Q: How does a small protein grip a site where a largely polar helix lies beside an exposed strand edge, with hydrophobic side chains between them? The target is 6,7-dimethyl-8-ribityllumazine synthase from Verrucomicrobiota: MSEDTPAFTAIDPAGFEFGIVTASYNKTLCDALQSRVCEVLNFTGVPKEVIMERVPGAHELPAALKLMLEGRTFHCLIALGVVIKGSTSHHHLVAESAGHAIQSLVIDRGVPIINGIVVTDDLRSAEERITGSLDRGKEFAQSALHMAQLYEKWTKI

The starting design is a 69-residue minibinder: QTYRHPLGTRITFTFDAPKTEDPEDSAREYGAEQLVTDQPLRIAALEVLGEDDEHLHLRATVEIVAPGE

Computed backbone of the complex, before any changes:
């Protein structure tokens, strides 16, 4: 008996094209987050394409997303990053700016982009969300599958 | 720490590979790093996008396969 049942009906990813852009700052956690997203995207089938890119930090996510969108089409993209507040780095200051830029791309380009920038107060909270029981990677991947399905529904004529 | 992905998982990426290395070995190594996995990978697609004196610029698709393919 499994306690880990997908929410709603499992979505077959066949035919969907995804892009994933992952920040490298807090690399161990970002790698874990990206890997969990990829695992869930492939749980019920194999997507048509999953294109992966890396950037230095959350500040660079919008530019990479825009460059990818200029090069080809996607059913959904996913931006991944980890920002832990209380650091002396200014990366947490740009996480909100990146989120605004991502929403602007969604509206301007008419394509779903999942904002998977995890912002927490400390390392333990980030670990709980990424490698622990809160499992944000699964949530981001399930949202991407849903939005890819919605995108295809409204753009397939 | 490594992760296990469903068989048939595919990712596509671009990267620079040293000309001194087998491009397929470089692509498997890069793909394994992106997936954070010890699972075997096969090359599903490999395209040379360009080059300079020291590197090939490649686009590769790798696929998770069962041990012993």

A: It has to cover the hydrophobic surface while giving partners to the polar groups it buries. All structures and outcomes here are computed, not measured.

Q: Round one changes the binder by Thr9Glu and Leu35Phe. Should it bind worse than the start?

A: Yes, far worse by prediction, so the start remains the incumbent. Binder Thr9 rests against target Asn42, and the Leu35 backbone hydrogen-bonds to target Ser35. The variant has no reliable pose; the new charge or the larger ring might be responsible.

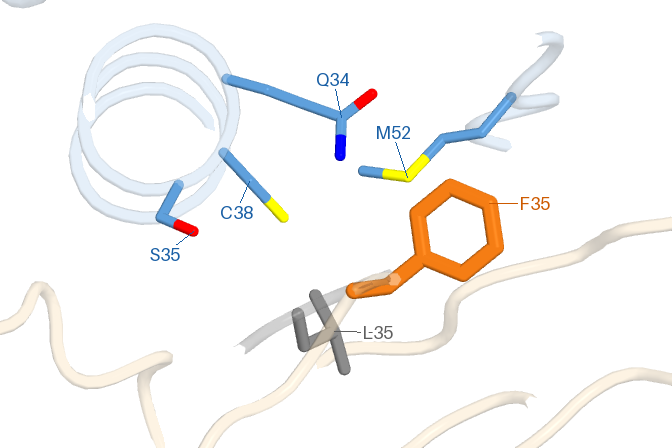
Leu35Phe is overlaid on the earlier pose, with the old side chain gray, the new one orange, and target Gln34, Ser35, Cys38 and Met52 blue. Each close-up shows one of several predicted models, with close polar atoms joined by dashes; the text goes by what most predictions agree on, which may be fewer bonds.

Q: Would Pro6Arg, Gln34Asp and His57Phe make a stronger or weaker candidate?

A: Stronger, the predictions suggest, and it becomes the incumbent. In the binder's loop, Pro6 lies against target Glu39 and Asn42, whereas Arg6 hydrogen-bonds to the backbone of target Asn42 and Phe43. Arginine plausibly suits the free carbonyls at the end of that helix. Binder residue 34 keeps its backbone bond to target Gln34, and residue 57 makes no steady contact either way. The credit cannot be divided among the three.

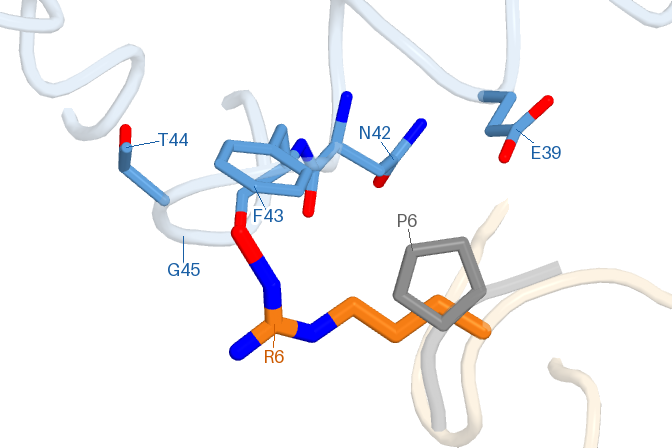
Pro6Arg is shown with target Glu39, Asn42 and Phe43.

Q: Does a variant with Arg6Leu and Asp34Ser lose affinity?

A: Yes, much predicted affinity is lost. Leucine cannot donate arginine's side-chain hydrogen bonds, and instead settles against target Cys38, Asn42 and Val50. Binder Ser34 retains the backbone bond. The pose shifts, pairing binder Arg10 with target Val50 but pulling binder Tyr3 off target Ala32 and Ser35, apparently a poor exchange.

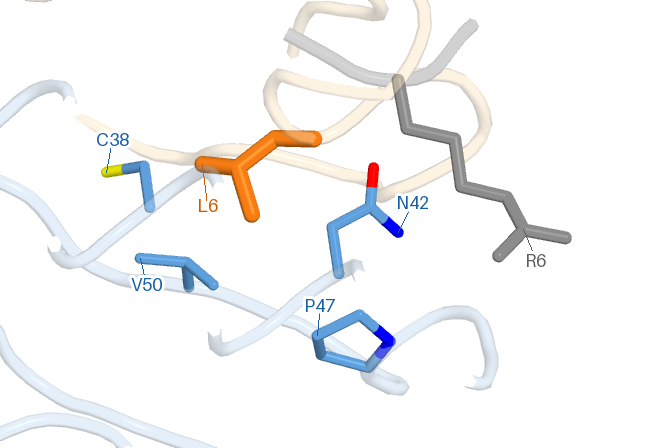
Arg6Leu appears with target Cys38, Asn42 and Val50, the old binder overlaid on the new pose.

Q: Is His5Leu with Gly31Ser harmful or helpful?

A: Very harmful, as modelled. Binder His5 touches target Ser35, while Gly31, in the binder's helix, has no steady partner. Leucine may suit that spot less well than a ring, but without a trustworthy pose neither change can be singled out.

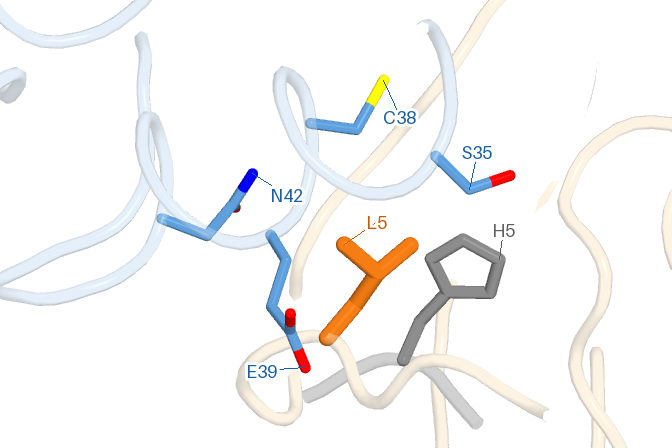
His5Leu is shown beside target Ser35, Cys38 and Glu39.

Q: Does binding survive Arg6Glu, Arg10Lys and Phe13Tyr intact?

A: No, it is predicted to weaken sharply, with no dependable placement. Binder strand residues Arg10 and Phe13 only graze the target. Glutamate at position 6 would offer negative charge to backbone oxygens that need a donor, making it a reasonable but unproven suspect.

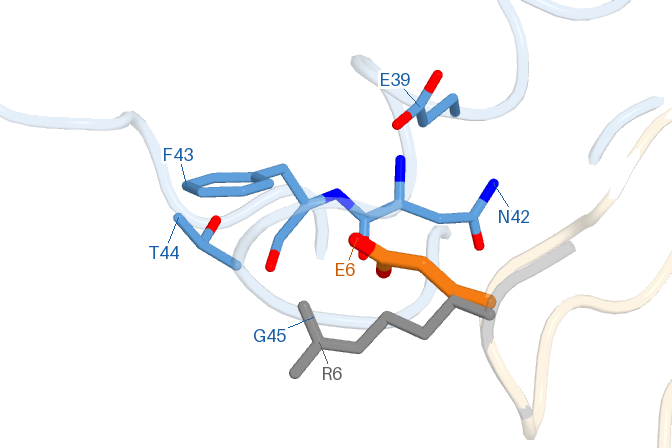
Arg6Glu is overlaid on the earlier pose near target Glu39, Asn42 and Phe43.

Q: In deciding what to keep, should we expect Arg6Met with Val36Asn to bind worse than the incumbent?

A: Yes, the prediction is far worse, and the pose is uncertain. Methionine has much of arginine's reach but none of its donors, while asparagine makes a polar residue of binder Val36, which leans on target Asp31. Either could matter.

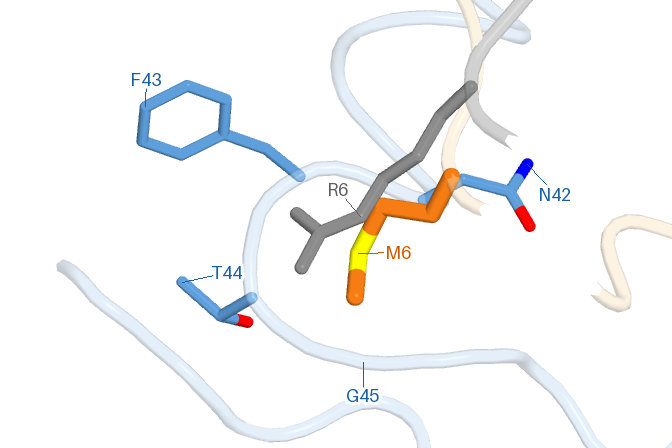
Arg6Met is shown with target Asn42 through Gly45.

Q: Is the candidate stronger or weaker with Arg6Ser, Thr12Tyr and Thr14Arg?

A: Much weaker, by prediction, with no convincing pose. Binder Thr12 pairs backbone to backbone with target Val50 and Met52, touches Ile51 and hydrogen-bonds to Glu49; binder Thr14 brushes target Glu53. Bulkier residues could disturb this strand pairing, and serine is probably too short to replace Arg6.

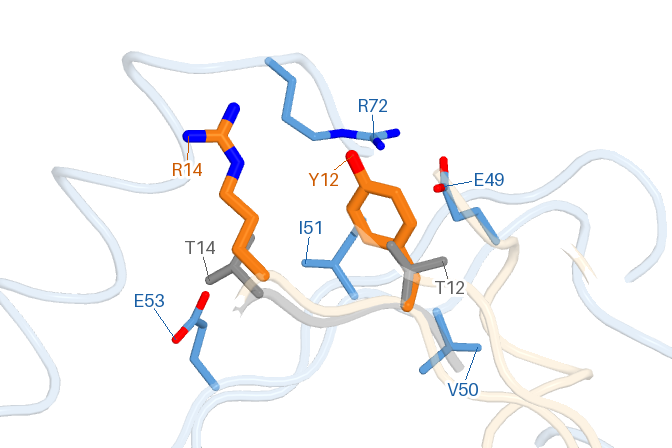
Thr12Tyr and Thr14Arg are overlaid on the earlier pose by target Glu49, Ile51 and Glu53.

Q: Do Tyr3Ala, Arg6Pro and Asp34Arg cost affinity?

A: No, predicted affinity is roughly preserved, and the incumbent stays. Binder Ala3 gives up most of tyrosine's contact with the target helix, Pro6 merely rests on target Asn42, and Thr12 loses its bond to target Glu49. However, binder Arg34 reaches target Met52, His5 bonds to target Ser35 and touches Glu39, and Ile11 meets target Val50. These gains may compensate, so Arg6 is not indispensable.

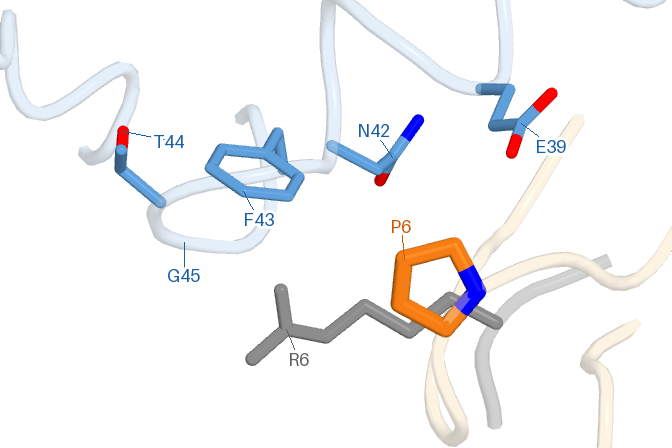
Arg6Pro appears beside target Glu39, Asn42 and Phe43.

Q: Does Tyr3Thr with His5Asn help or harm?

A: It harms predicted binding greatly. In the incumbent, binder Tyr3 covers target Asp31, Ala32 and Ser35, and His5 also meets Ser35. No clear pose emerges. Since the previous round tolerates alanine at position 3, the trouble may be losing the ring at position 5, or both rings together.

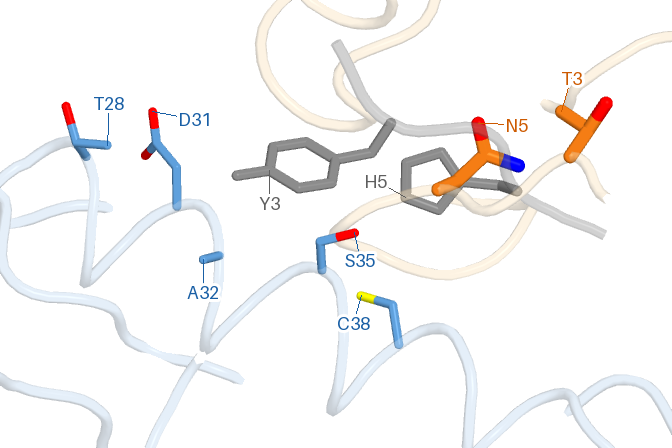
Tyr3Thr and His5Asn are overlaid on the earlier pose near target Asp31, Ala32 and Ser35.

Q: Does binding withstand His5Met, Arg6Ile and Thr12Arg?

A: No, it is expected to weaken severely. The binder loses the ring beside target Ser35, the donors for target Asn42 and Phe43, and a strand-favoring threonine beside target Ile51. With no reliable pose, their shares are unknown.

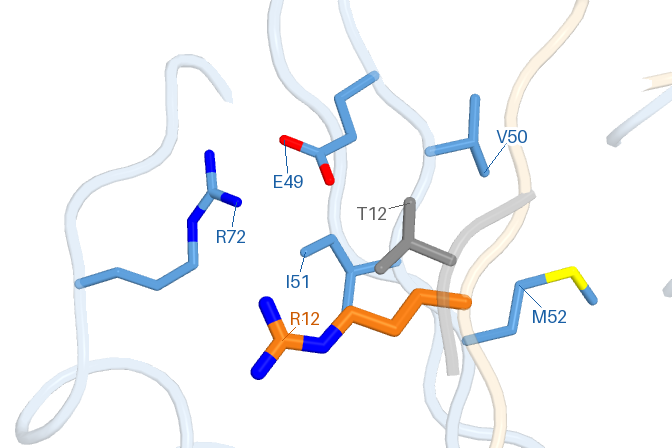
Thr12Arg is shown with target Glu49 through Met52 and Arg72.

Q: Should Thr9Ile, Ile11Thr and Phe13Tyr leave it binding worse than the incumbent?

A: Yes, far worse in the predictions. Binder residue 9 moves from target Asn42 to Val46 and Pro47, and residue 11 from target Met52 to Val50, while residue 13 still skims Met52. In the shifted pose, binder Arg10 gains backbone bonds to target Lys48 and Val50, but Arg6 loses its bonds to the helix end and Thr12 its bond to target Glu49. New strand pairing apparently does not repay those losses.

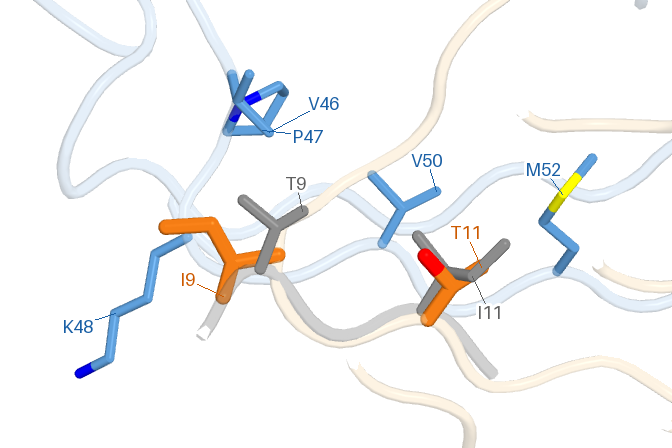
Thr9Ile and Ile11Thr appear with target Val46, Pro47, Val50 and Met52, the old binder overlaid on the new pose.

Q: Would Leu7Pro with Ile11Phe be a stronger or weaker candidate?

A: Much stronger, as modelled, and it becomes the incumbent. Where binder Ile11 touches target Met52, Phe11 spans Cys38, Val50 and Met52, plausibly filling the hydrophobic space between helix and strand. Binder Leu7 has no steady contact and Pro7 only grazes target Val46, though proline may stiffen the loop. Binder Tyr3 gains target Arg36 and Glu39, and the Arg4 backbone bonds to Glu39, while Thr12 loses its bond to target Glu49. Both changes may contribute.

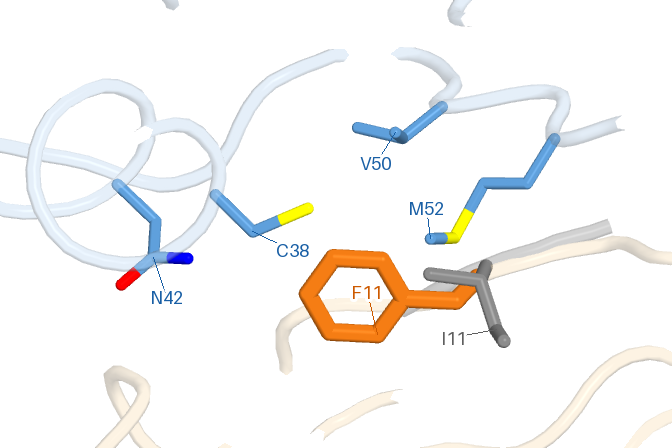
Ile11Phe is shown among target Cys38, Asn42, Val50 and Met52.

Q: Is affinity lost with His5Phe, Glu33Asp and Asp34Met?

A: No, computed affinity is about the same, so the incumbent stays. Binder Phe5 covers target Cys38 and Glu39 as histidine does. Binder Asp33 gains a salt bridge to target Lys27 but approaches the like charge of target Asp31. Binder Met34 gives up a salt bridge to target Arg54 and a side-chain bond to target Gln34, yet escapes Asp31 and touches Met52. These trades may cancel.

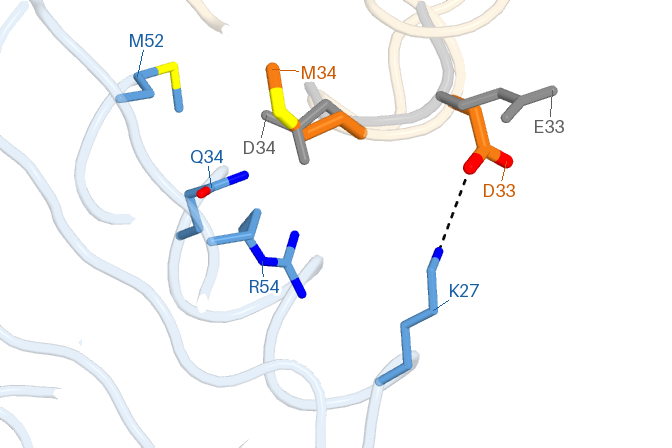
Asp34Met and Glu33Asp appear with target Lys27, Gln34, Met52 and Arg54.

Q: Are Ala32Arg, Asp34Met and Gly50Ser harmful or helpful?

A: Neither, the predictions suggest, and they are not carried forward. Binder positions 32 and 50 have no steady target contact before or after. Met34 again exchanges polar contacts for target Met52 while keeping backbone bonds to target Gln34 and Ser35, which may matter more than its side chain.

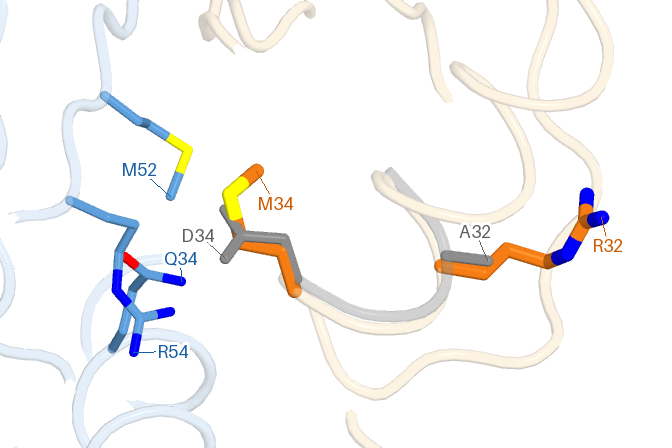
Asp34Met and Ala32Arg are shown with target Gln34, Met52 and Arg54.

Q: Does binding come through Arg4Leu and Phe13Leu intact?

A: No, predicted binding falls steeply, and no pose is dependable. Binder Arg4 bonds to target Glu39 through its backbone, and Phe13 hardly reaches target Met52, so the contacts do not explain this. An effect on the binder's own fold is possible.

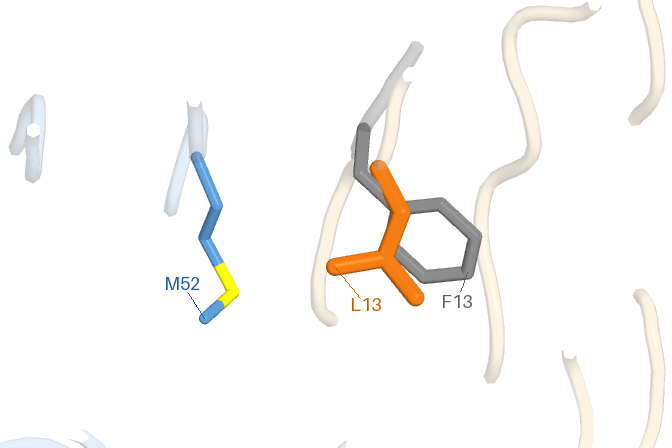
Phe13Leu is overlaid on the earlier pose beside target Met52.

Q: Should a variant with Arg6Pro, Pro7Leu and Phe11Ile bind worse than the incumbent?

A: Yes, it is predicted to be far worse. Binder Pro6 cannot make arginine's bonds to the helix end, Leu7 has no steady contact, and Ile11 keeps target Val50 and Met52 but misses Cys38. Binder Tyr3 loses target Arg36 and Glu39, and Arg4 its backbone bond. Thr12 regains its bond to target Glu49, apparently too little to compensate.

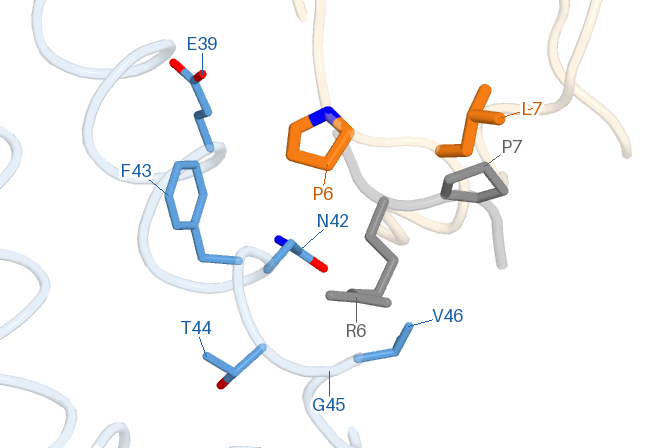
Arg6Pro and Pro7Leu appear with target Glu39 and Asn42 through Val46.

Q: Which design is best overall?

A: The one from round twelve, carrying Pro6Arg, Leu7Pro, Ile11Phe, Gln34Asp and His57Phe. Its interface is confidently modelled, and it is predicted to bind far better than the start: QTYRHRPGTRFTFTFDAPKTEDPEDSAREYGAEDLVTDQPLRIAALEVLGEDDEHLFLRATVEIVAPGE

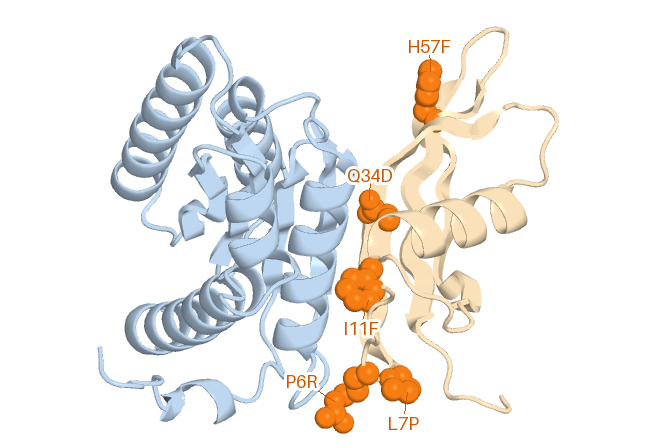
The final complex has the target pale blue, the binder pale orange, and side chains that differ from the start as orange spheres.

Q: What does this target want from a binder?

A: The predictions favor a strand paired with target Val50 and Met52 through binder Thr12, next to a large hydrophobic ring at position 11 that also reaches target Cys38. Along the target helix they favor a loop with Tyr3, a ring at position 5, Arg6 donating hydrogen bonds to the helix end, and Pro7. Binder positions 34 and 35 hold that helix through their backbones, and position 34 accepts varied side chains.

They disfavor combinations that remove both loop rings, put bulky residues at position 12, shrink position 11, or replace Thr9 or Phe13. Replacing Arg6 usually accompanies a large predicted loss, except once where other contacts grow. Because the changes come in groups, these preferences are inferences, but the favored design holds the target's helix, strand edge and intervening hydrophobic patch together.